The surface this nanobody covers has two parts: a helical face, where leucine, isoleucine and alanine sit among polar and charged side chains, and an adjoining loop that carries a pair of aspartates. It belongs to a DUF982 domain-containing protein from Rhizobium.

Target sequence: MKWHRSGEFSPLMLVVNGPEKYKLVATLWEAANMLTACWPIDDGEEYLTAIRACRDALHGDVSAEDAREALIRAADEAGIPVITVVH

Starting nanobody: QVQLQESGGGLVQPGGSLRLSCAASGFAFSKTNMRWYRQAPGEEREFVAFIPKDGGFENYADSVKGRFTISRDNGKNTLYLQMNSLKPEDTAVYFCVARGGRGGRSWGQGTQVTVSS

Backbone model:
Amino acid sequence: MKWHRSGEFSPLMLVVNGPEKYKLVATLWEAANMLTACWPIDDGEEYLTAIRACRDALHGDVSAEDAREALIRAADEAGIPVITVVH
Amino acid sequence: QVQLQESGGGLVQPGGSLRLSCAASGFAFSKTNMRWYRQAPGEEREFVAFIPKDGGFENYADSVKGRFTISRDNGKNTLYLQMNSLKPEDTAVYFCVARGGRGGRSWGQGTQVTVSS
């Protein structure tokens, strides 16, 4: 299976507002929107790394998968459960 | 203590422009990511725009993309929102928001924007 160059990455499911609310994130823009709009803790080091990784990936300087990994770490830092979506 | 004071709201006709300002004090503004939110009567607060402390990665709600521009002047501890091509749907109280870590969000008092023919 080929992962997409146009800002798509292996999907993640973030658990927001309790276990019945899930947000599927599979693109750089969805990741950026999650981080910028309503992230619970935005002064941590992993949060800042994820913001920069999304910016850099949107500019083509790093891969979308690098930004995905940074988002996972930022979610961990913020206490947001992440479910990895299997192929 | 964190203080945020919005200004620049008012009554404007559709298609008009307004520029909102948010004067900040009581925290390290230049080290703080900043956001604008808005709240229309009877609705929940809605994200409008984001600007990081380092600049260079602004993001916007889909409903305002291309019409609104967030900016900051760290030398004046001031956050701005330039609003162009205003629509009746933009009518709301607009808030600037500083997010701290474990201390939670800090909100201003808001400034009313009314877009009406």

Residues are numbered sequentially along each chain, with no antibody numbering scheme. All structures and changes in binding described here are computed, and none is measured.

On the target, the helical face includes Ala32, Thr36, Tyr47, Leu48, Ile51, Arg52, Arg55 and Leu58, and the loop runs from Trp39 to Asp43. The binder's CDR2 lies over the helices, its CDR3 meets the loop, and CDR1 reaches both. Each variant is built on and compared with the reference, the best design so far, which at first is the starting nanobody.

K53H changes a binder lysine in CDR2 that rests against target Leu48, with its positive charge near target Arg52. Predicted binding is unchanged, and the reference stays. The histidine only grazes Leu48. Easing the charge repulsion may be offset by the lost packing, or neither may matter much.

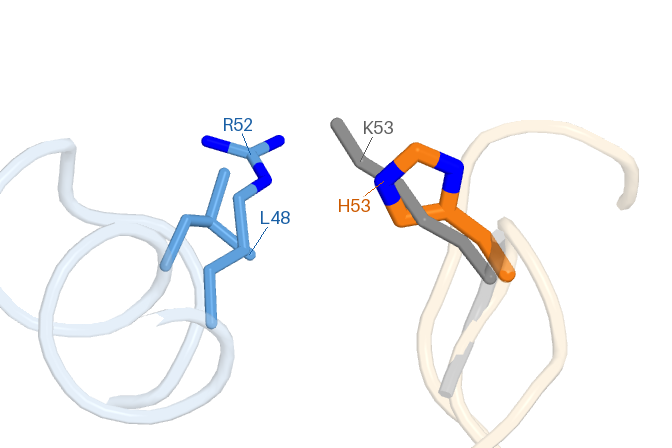
K53H beside target Leu48 and Arg52, with the old side chain in gray, the new one in orange and target residues in blue. Dashes in these pictures mark polar contacts in a single prediction; the text goes by what most predictions agree on, which may be fewer bonds.

G103N adds a side chain to a CDR3 glycine that has no lasting contact with the target. The model sees no real difference in binding, so the change is set aside. The asparagine finds no steady partner either.

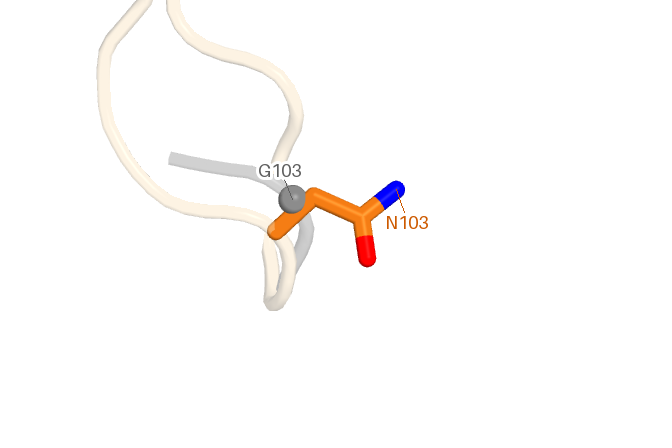
G103N, with no target residue close enough to be drawn.

F50L replaces a binder phenylalanine in CDR2 that lies against target Thr36 and Ile51. Predicted binding is greatly reduced, and the model cannot place the binder with confidence. Leucine is still hydrophobic, so the loss suggests that this spot needs the size or flat shape of the ring.

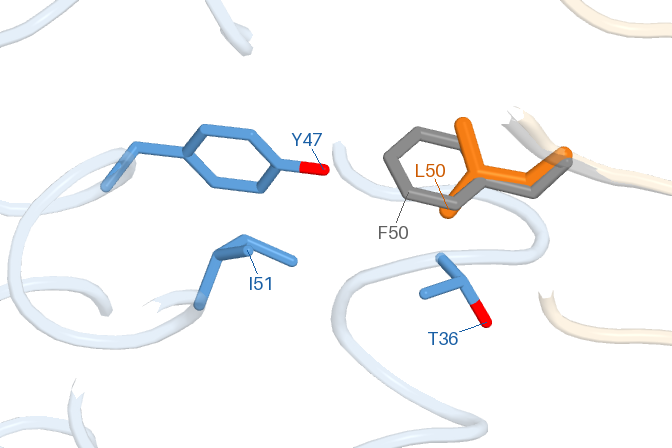
F50L near target Thr36, Tyr47 and Ile51, with the variant laid onto the earlier design's pose.

R99G removes a CDR3 arginine that hydrogen-bonds to the backbone of target Pro40 and leans on Asp42. Predicted binding is improved, and this variant becomes the reference. Gly99 hardly reaches Asp42, but its neighbor Gly100 now uses its backbone to hydrogen-bond with that aspartate, including the aspartate's own backbone. Losing the long side chain probably lets CDR3 settle closer to the target loop.

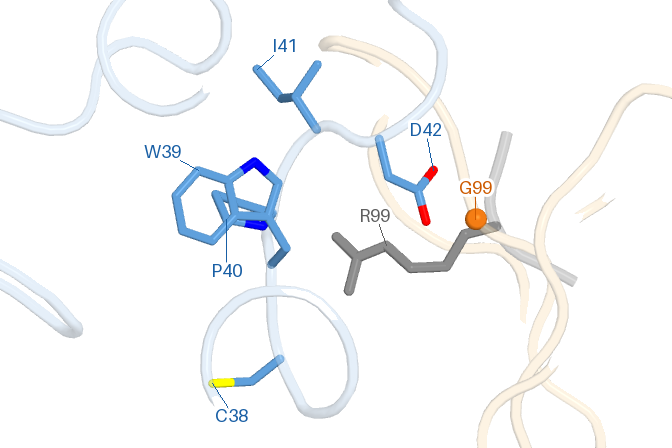
R99G beside the target stretch from Cys38 to Asp42.

R35L alters a binder arginine in CDR1 that forms a salt bridge with target Asp42 and hydrogen-bonds to Tyr47 and the backbone of Leu35 and Thr36. By the model, the variant is far less likely to bind, and no reliable arrangement of the complex emerges. Leucine has neither a charge nor side-chain hydrogen-bond donors, so it presumably leaves those polar groups without a partner.

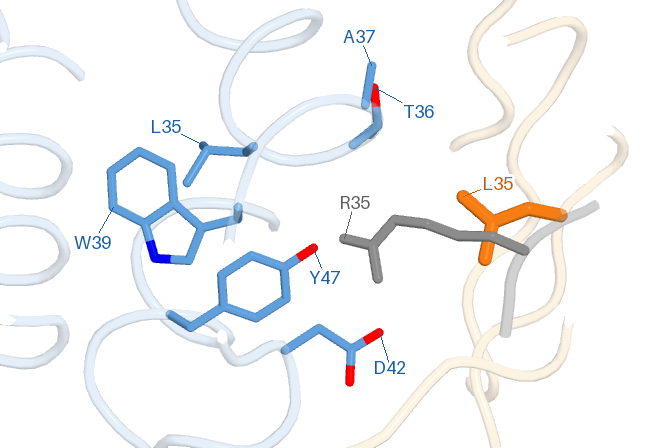
R35L among target Leu35, Thr36, Asp42 and Tyr47.

F57I changes the CDR2 ring that spans target Ala32, Thr36, Ile51, Arg55 and Leu58. Predicted binding drops sharply. The isoleucine keeps most of those neighbors, trading Thr36 for Trp29, and binder Pro52 now meets Ile51. Elsewhere, hydrogen bonds from binder Arg35 to the Leu35 backbone and from Gly101 to Asp43 disappear. A branched side chain can apparently touch much the same residues without fitting them as well as a broad ring.

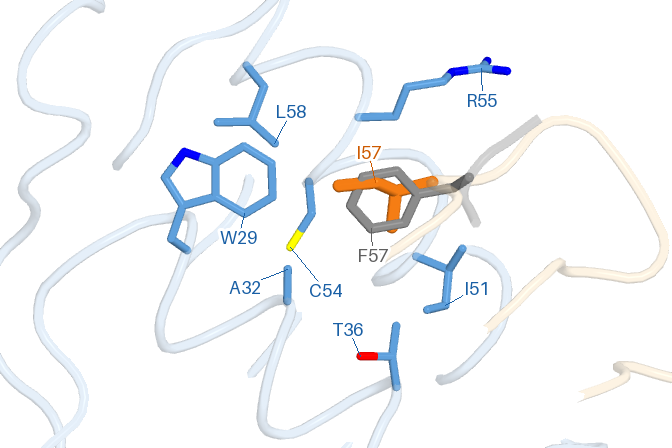
F57I with target Trp29, Ala32, Thr36, Ile51, Arg55 and Leu58.

F50Y, G56A and F57K come together in the binder's CDR2. In the reference, Phe50 contacts target Thr36, Tyr47 and Ile51, Gly56 skims Arg55, and Phe57 covers the patch from Ala32 to Leu58. This combination is far less likely to bind, by the model, which finds no convincing placement. A lysine on a largely hydrophobic patch beside Arg55 is a plausible cause, but the added hydroxyl and methyl groups could also contribute.

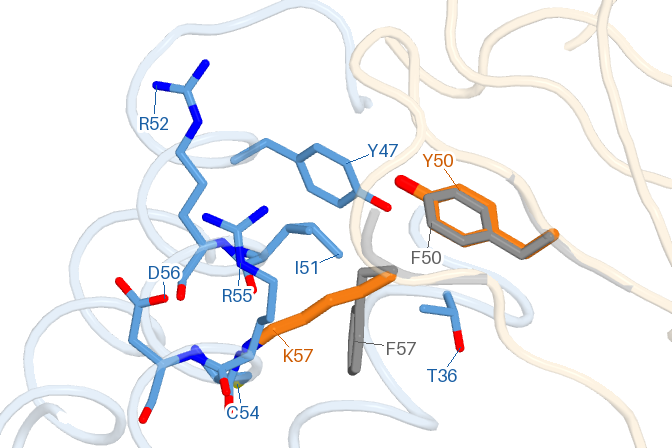
F50Y and F57K near target Thr36, Tyr47, Ile51 and Arg55, with the variant laid onto the earlier design's pose.

The next variant combines F50I, G99N and R105K. Besides the Phe50 ring and Gly99, at the edge of target Asp42, it changes binder Arg105, which hydrogen-bonds to the backbone of target Ala37 and Trp39 and touches Cys38. Predicted binding falls steeply, and the binder's position is uncertain. That is consistent with the earlier loss of the Phe50 ring, though the changes cannot be separated here.

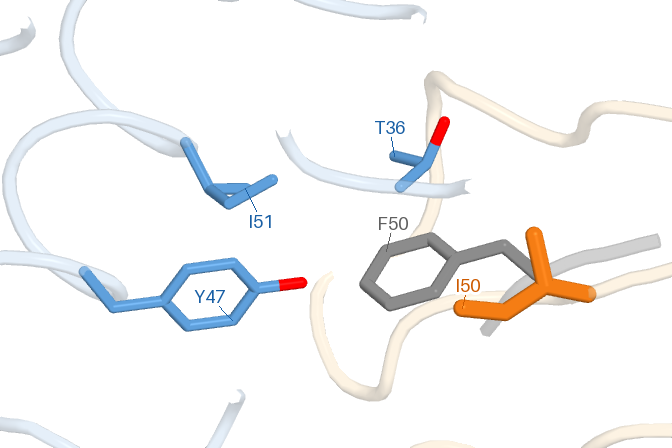
F50I with target Thr36, Tyr47 and Ile51.

P52L is tried along with K53H and G103N. Binder Pro52 and Gly103 have no steady target contacts, while Lys53 rests on target Leu48. Predicted binding is greatly improved, and all three changes enter the new reference. Leu52 now sits against target Ile51, His53 brushes Leu48, and Asn103 has no regular partner. The gain comes despite losing binder Asp54's salt bridge to target Arg52 and Arg35's hydrogen bond to the Leu35 backbone. Extra hydrophobic cover from Leu52 is a tempting explanation, since the other changes were neutral singly in the starting design, but P52L is not tested alone.

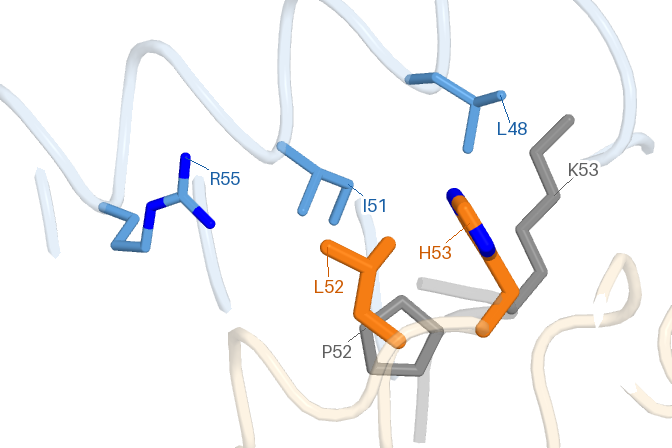
P52L and K53H beside target Leu48, Ile51 and Arg55.

F50L, L52I and R102K change binder residues that lie, respectively, on target Thr36 and Ile51, on Ile51, and just within reach of Ile41. The result is a large reduction in predicted binding. Ile52 still meets Ile51 and Lys102 grazes Asp43, but Leu50 retains only Thr36. Binder Phe57 also loses Leu58, and Gly101 loses its hydrogen bond to Asp43. F50L was damaging alone in the starting design, so it may account for much of this.

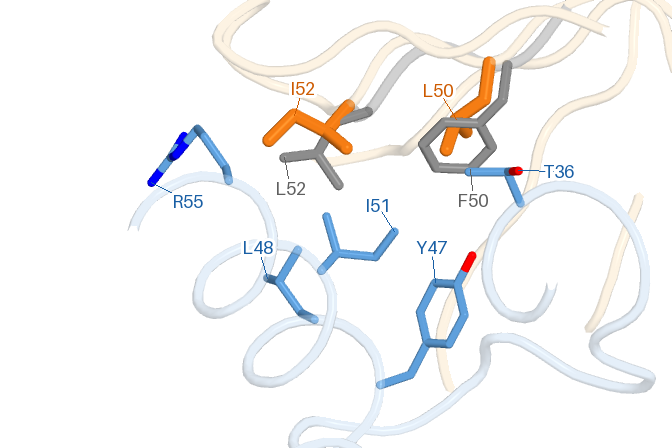
F50L and L52I with target Thr36, Tyr47, Leu48, Ile51 and Arg55.

R35H, L52M and R105Y are made together. Binder Arg35 links target Asp42, Tyr47 and the Thr36 backbone, Leu52 covers Ile51, and Arg105 hydrogen-bonds to the Trp39 backbone. Predicted binding is reduced. Met52 reaches both Ile51 and Arg52, and Tyr105 keeps the Trp39 bond while touching Asp42. His35, however, makes only glancing contact with Thr36 and Asp42, and the contacts of binder Phe47 with Thr36 and Gly101 with Asp43 are gone. The missing arginine network is a likely cause, though it is not isolated.

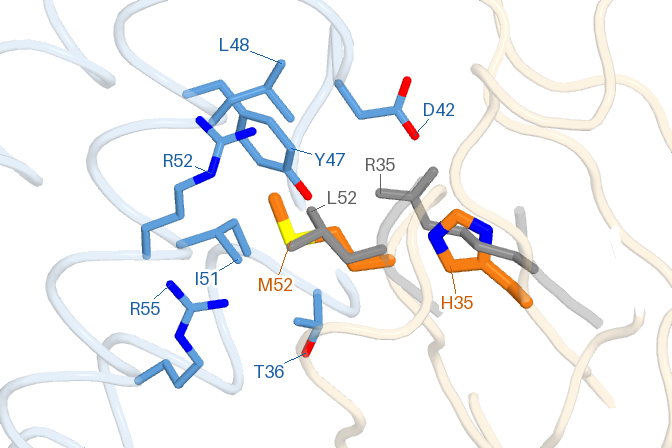
R35H and L52M among target Thr36, Asp42, Tyr47, Ile51 and Arg52.

G99K puts a positive side chain on the binder glycine that just reaches target Asp42. The model rates this variant less likely to bind. The lysine forms no salt bridge and remains at the fringe of Asp42, while Gly101 loses its hydrogen bond to Asp43. As with the original arginine, a long side chain here may hinder the fit of CDR3.

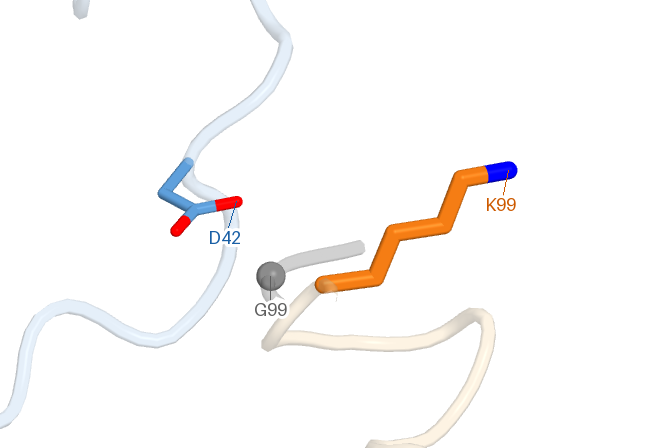
G99K beside target Asp42.

R35Q, F50Q and G99N place amides at the binder arginine that pairs with target Asp42, the ring on Thr36 and Ile51, and the glycine beside Asp42. Predicted binding is much reduced, with no trustworthy model of the complex. Glutamine supplies neither arginine's charge nor phenylalanine's hydrophobic face, though the share of each change is unknown.

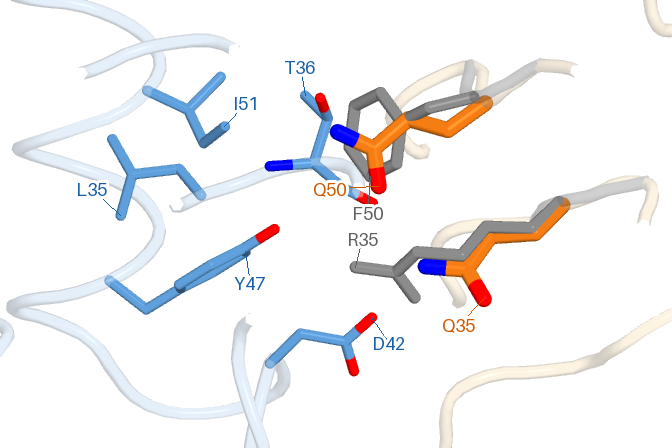
R35Q and F50Q near target Leu35, Thr36, Asp42, Tyr47 and Ile51, with the variant laid onto the earlier design's pose.

G99N now appears alone, again replacing the glycine that lightly touches target Asp42. Predicted binding declines. The asparagine does nestle against Asp42 and hydrogen-bond to its backbone, but binder Gly100 loses a hydrogen bond to that residue and Phe57 loses Ile51. Arginine, lysine and asparagine all trail glycine here, which suggests that room or backbone freedom is worth more than a side-chain contact.

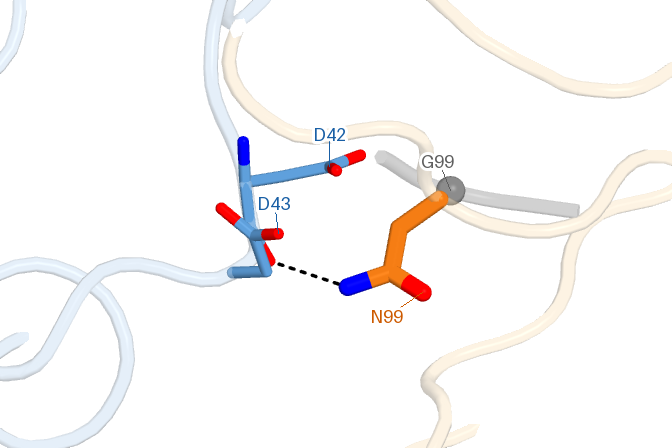
G99N with target Asp42 and Asp43.

F50A cuts the binder's ring on target Thr36 and Ile51 down to a methyl group. The variant is much less likely to bind, by the model. Alanine reaches Thr36 but not Ile51, probably leaving a gap. In CDR3, Arg102 gains a salt bridge with Asp43 as Gly101 loses its hydrogen bond there, an exchange that does not make up for the ring.

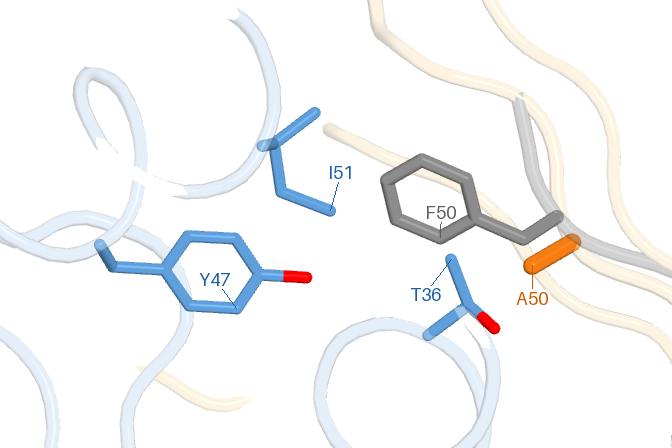
F50A with target Thr36, Tyr47 and Ile51.

G100M changes the CDR3 glycine whose backbone hydrogen-bonds to target Asp42. Predicted binding stays about the same, and the reference is kept. Met100 merely brushes Asp42 and the Gly101 bond to Asp43 goes, while binder Arg105 gains a hydrogen bond to the Ala37 backbone. CDR3 seems able to exchange some of these bonds at little cost.

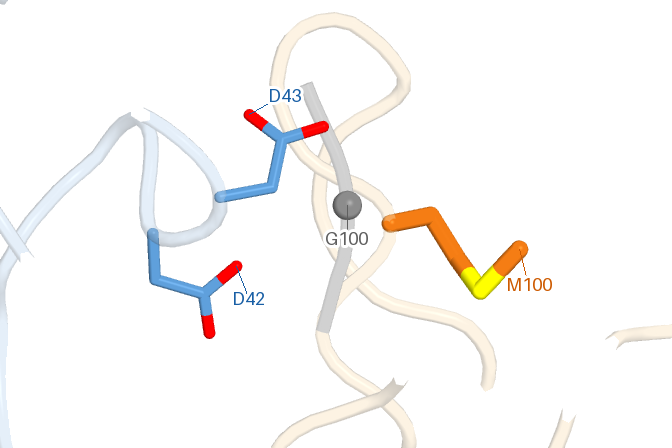
G100M beside target Asp42 and Asp43.

G104V puts a branched side chain on a CDR3 glycine with no stable target contact. Predicted binding improves, making this the reference. The valine has no steady contact either, but its surroundings shift. Binder Asn33 gains packing and a further hydrogen bond with target Asp42, and Arg102 pairs backbone to backbone with Pro40. Hydrogen bonds from Gly100 to Asp42, Gly101 to Asp43 and Arg105 to Trp39 are lost. Valine restricts the backbone more than glycine does, so it may favor a better-fitting loop shape.

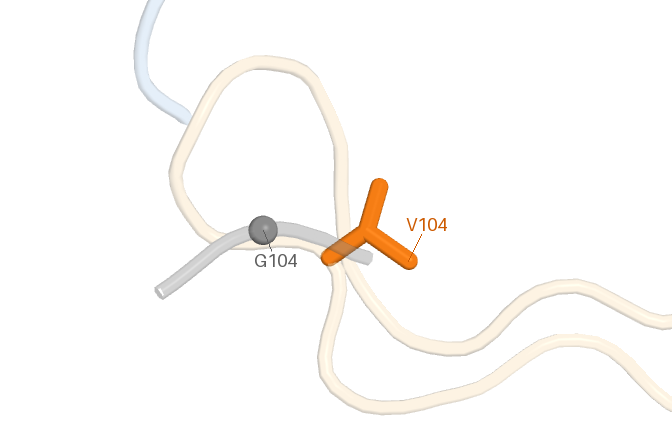
G104V, with the old binder laid onto the new pose and no target residue close enough to be drawn.

G100K changes binder Gly100, which now only skirts target Ile41 and Asp42. By the model, binding becomes less likely. The lysine lies loosely by Asp42 and Asp43 without forming a salt bridge, and binder Asn103 loses the hydrogen bond it makes to the Asp42 backbone in the reference. Methionine was tolerated here before G104V, so either the charge or the reshaped loop could be responsible; the contacts do not say which.

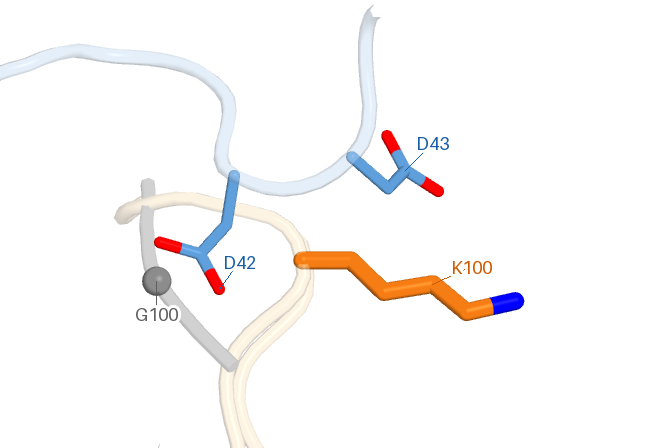
G100K near target Asp42 and Asp43, with the old binder laid onto the new pose.

The best design overall carries P52L, K53H, R99G, G103N and G104V. Its predicted binding is greatly improved over the start, and its interface is modelled with confidence.

Final nanobody: QVQLQESGGGLVQPGGSLRLSCAASGFAFSKTNMRWYRQAPGEEREFVAFILHDGGFENYADSVKGRFTISRDNGKNTLYLQMNSLKPEDTAVYFCVAGGGRNVRSWGQGTQVTVSS

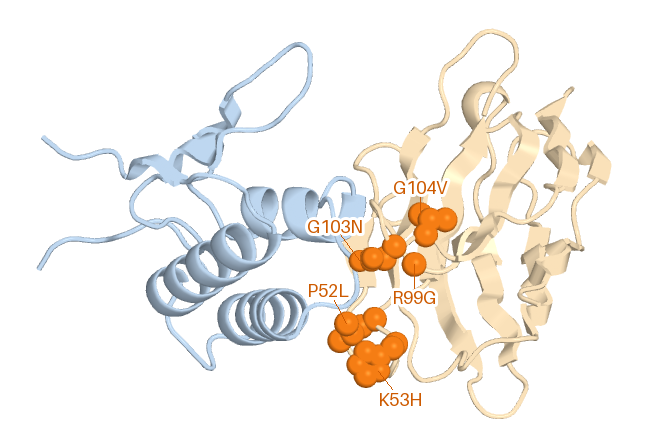
The whole final complex, with the target in pale blue, the binder in pale orange and the side chains that differ from the start as orange spheres.

On this target's helical face, the predictions favor broad aromatic side chains: binder Phe50 over Thr36 and Ile51, and Phe57 over Ala32, Ile51, Arg55 and Leu58. Binder Leu52 adds hydrophobic cover on Ile51, although its benefit is seen only alongside other changes. Around this core, binder Phe47 rests on Thr36 and Ala37, Asn59 hydrogen-bonds to target Asn33 and Thr36, and His53 and Gly56 hydrogen-bond to target Arg52 and Arg55, respectively.

Between helices and loop, the predictions favor arginine at binder position 35, long and polar enough to join Asp42, Tyr47 and the Thr36 backbone. The target loop is otherwise held largely through its backbone, at Pro40 by binder Arg102 and at Asp42 by binder Asn33 and Asn103. That arrangement does best in the model with glycine at 99 and valine at 104, where the valine appears to act through loop shape.

The changes to avoid, on these predictions, are shrinking either ring at 50 or 57, replacing Arg35, and restoring a side chain at 99. Nearby aspartates are also not reason enough to add positive charge: lysine at 99 or 100 finds no salt bridge and reduces predicted binding.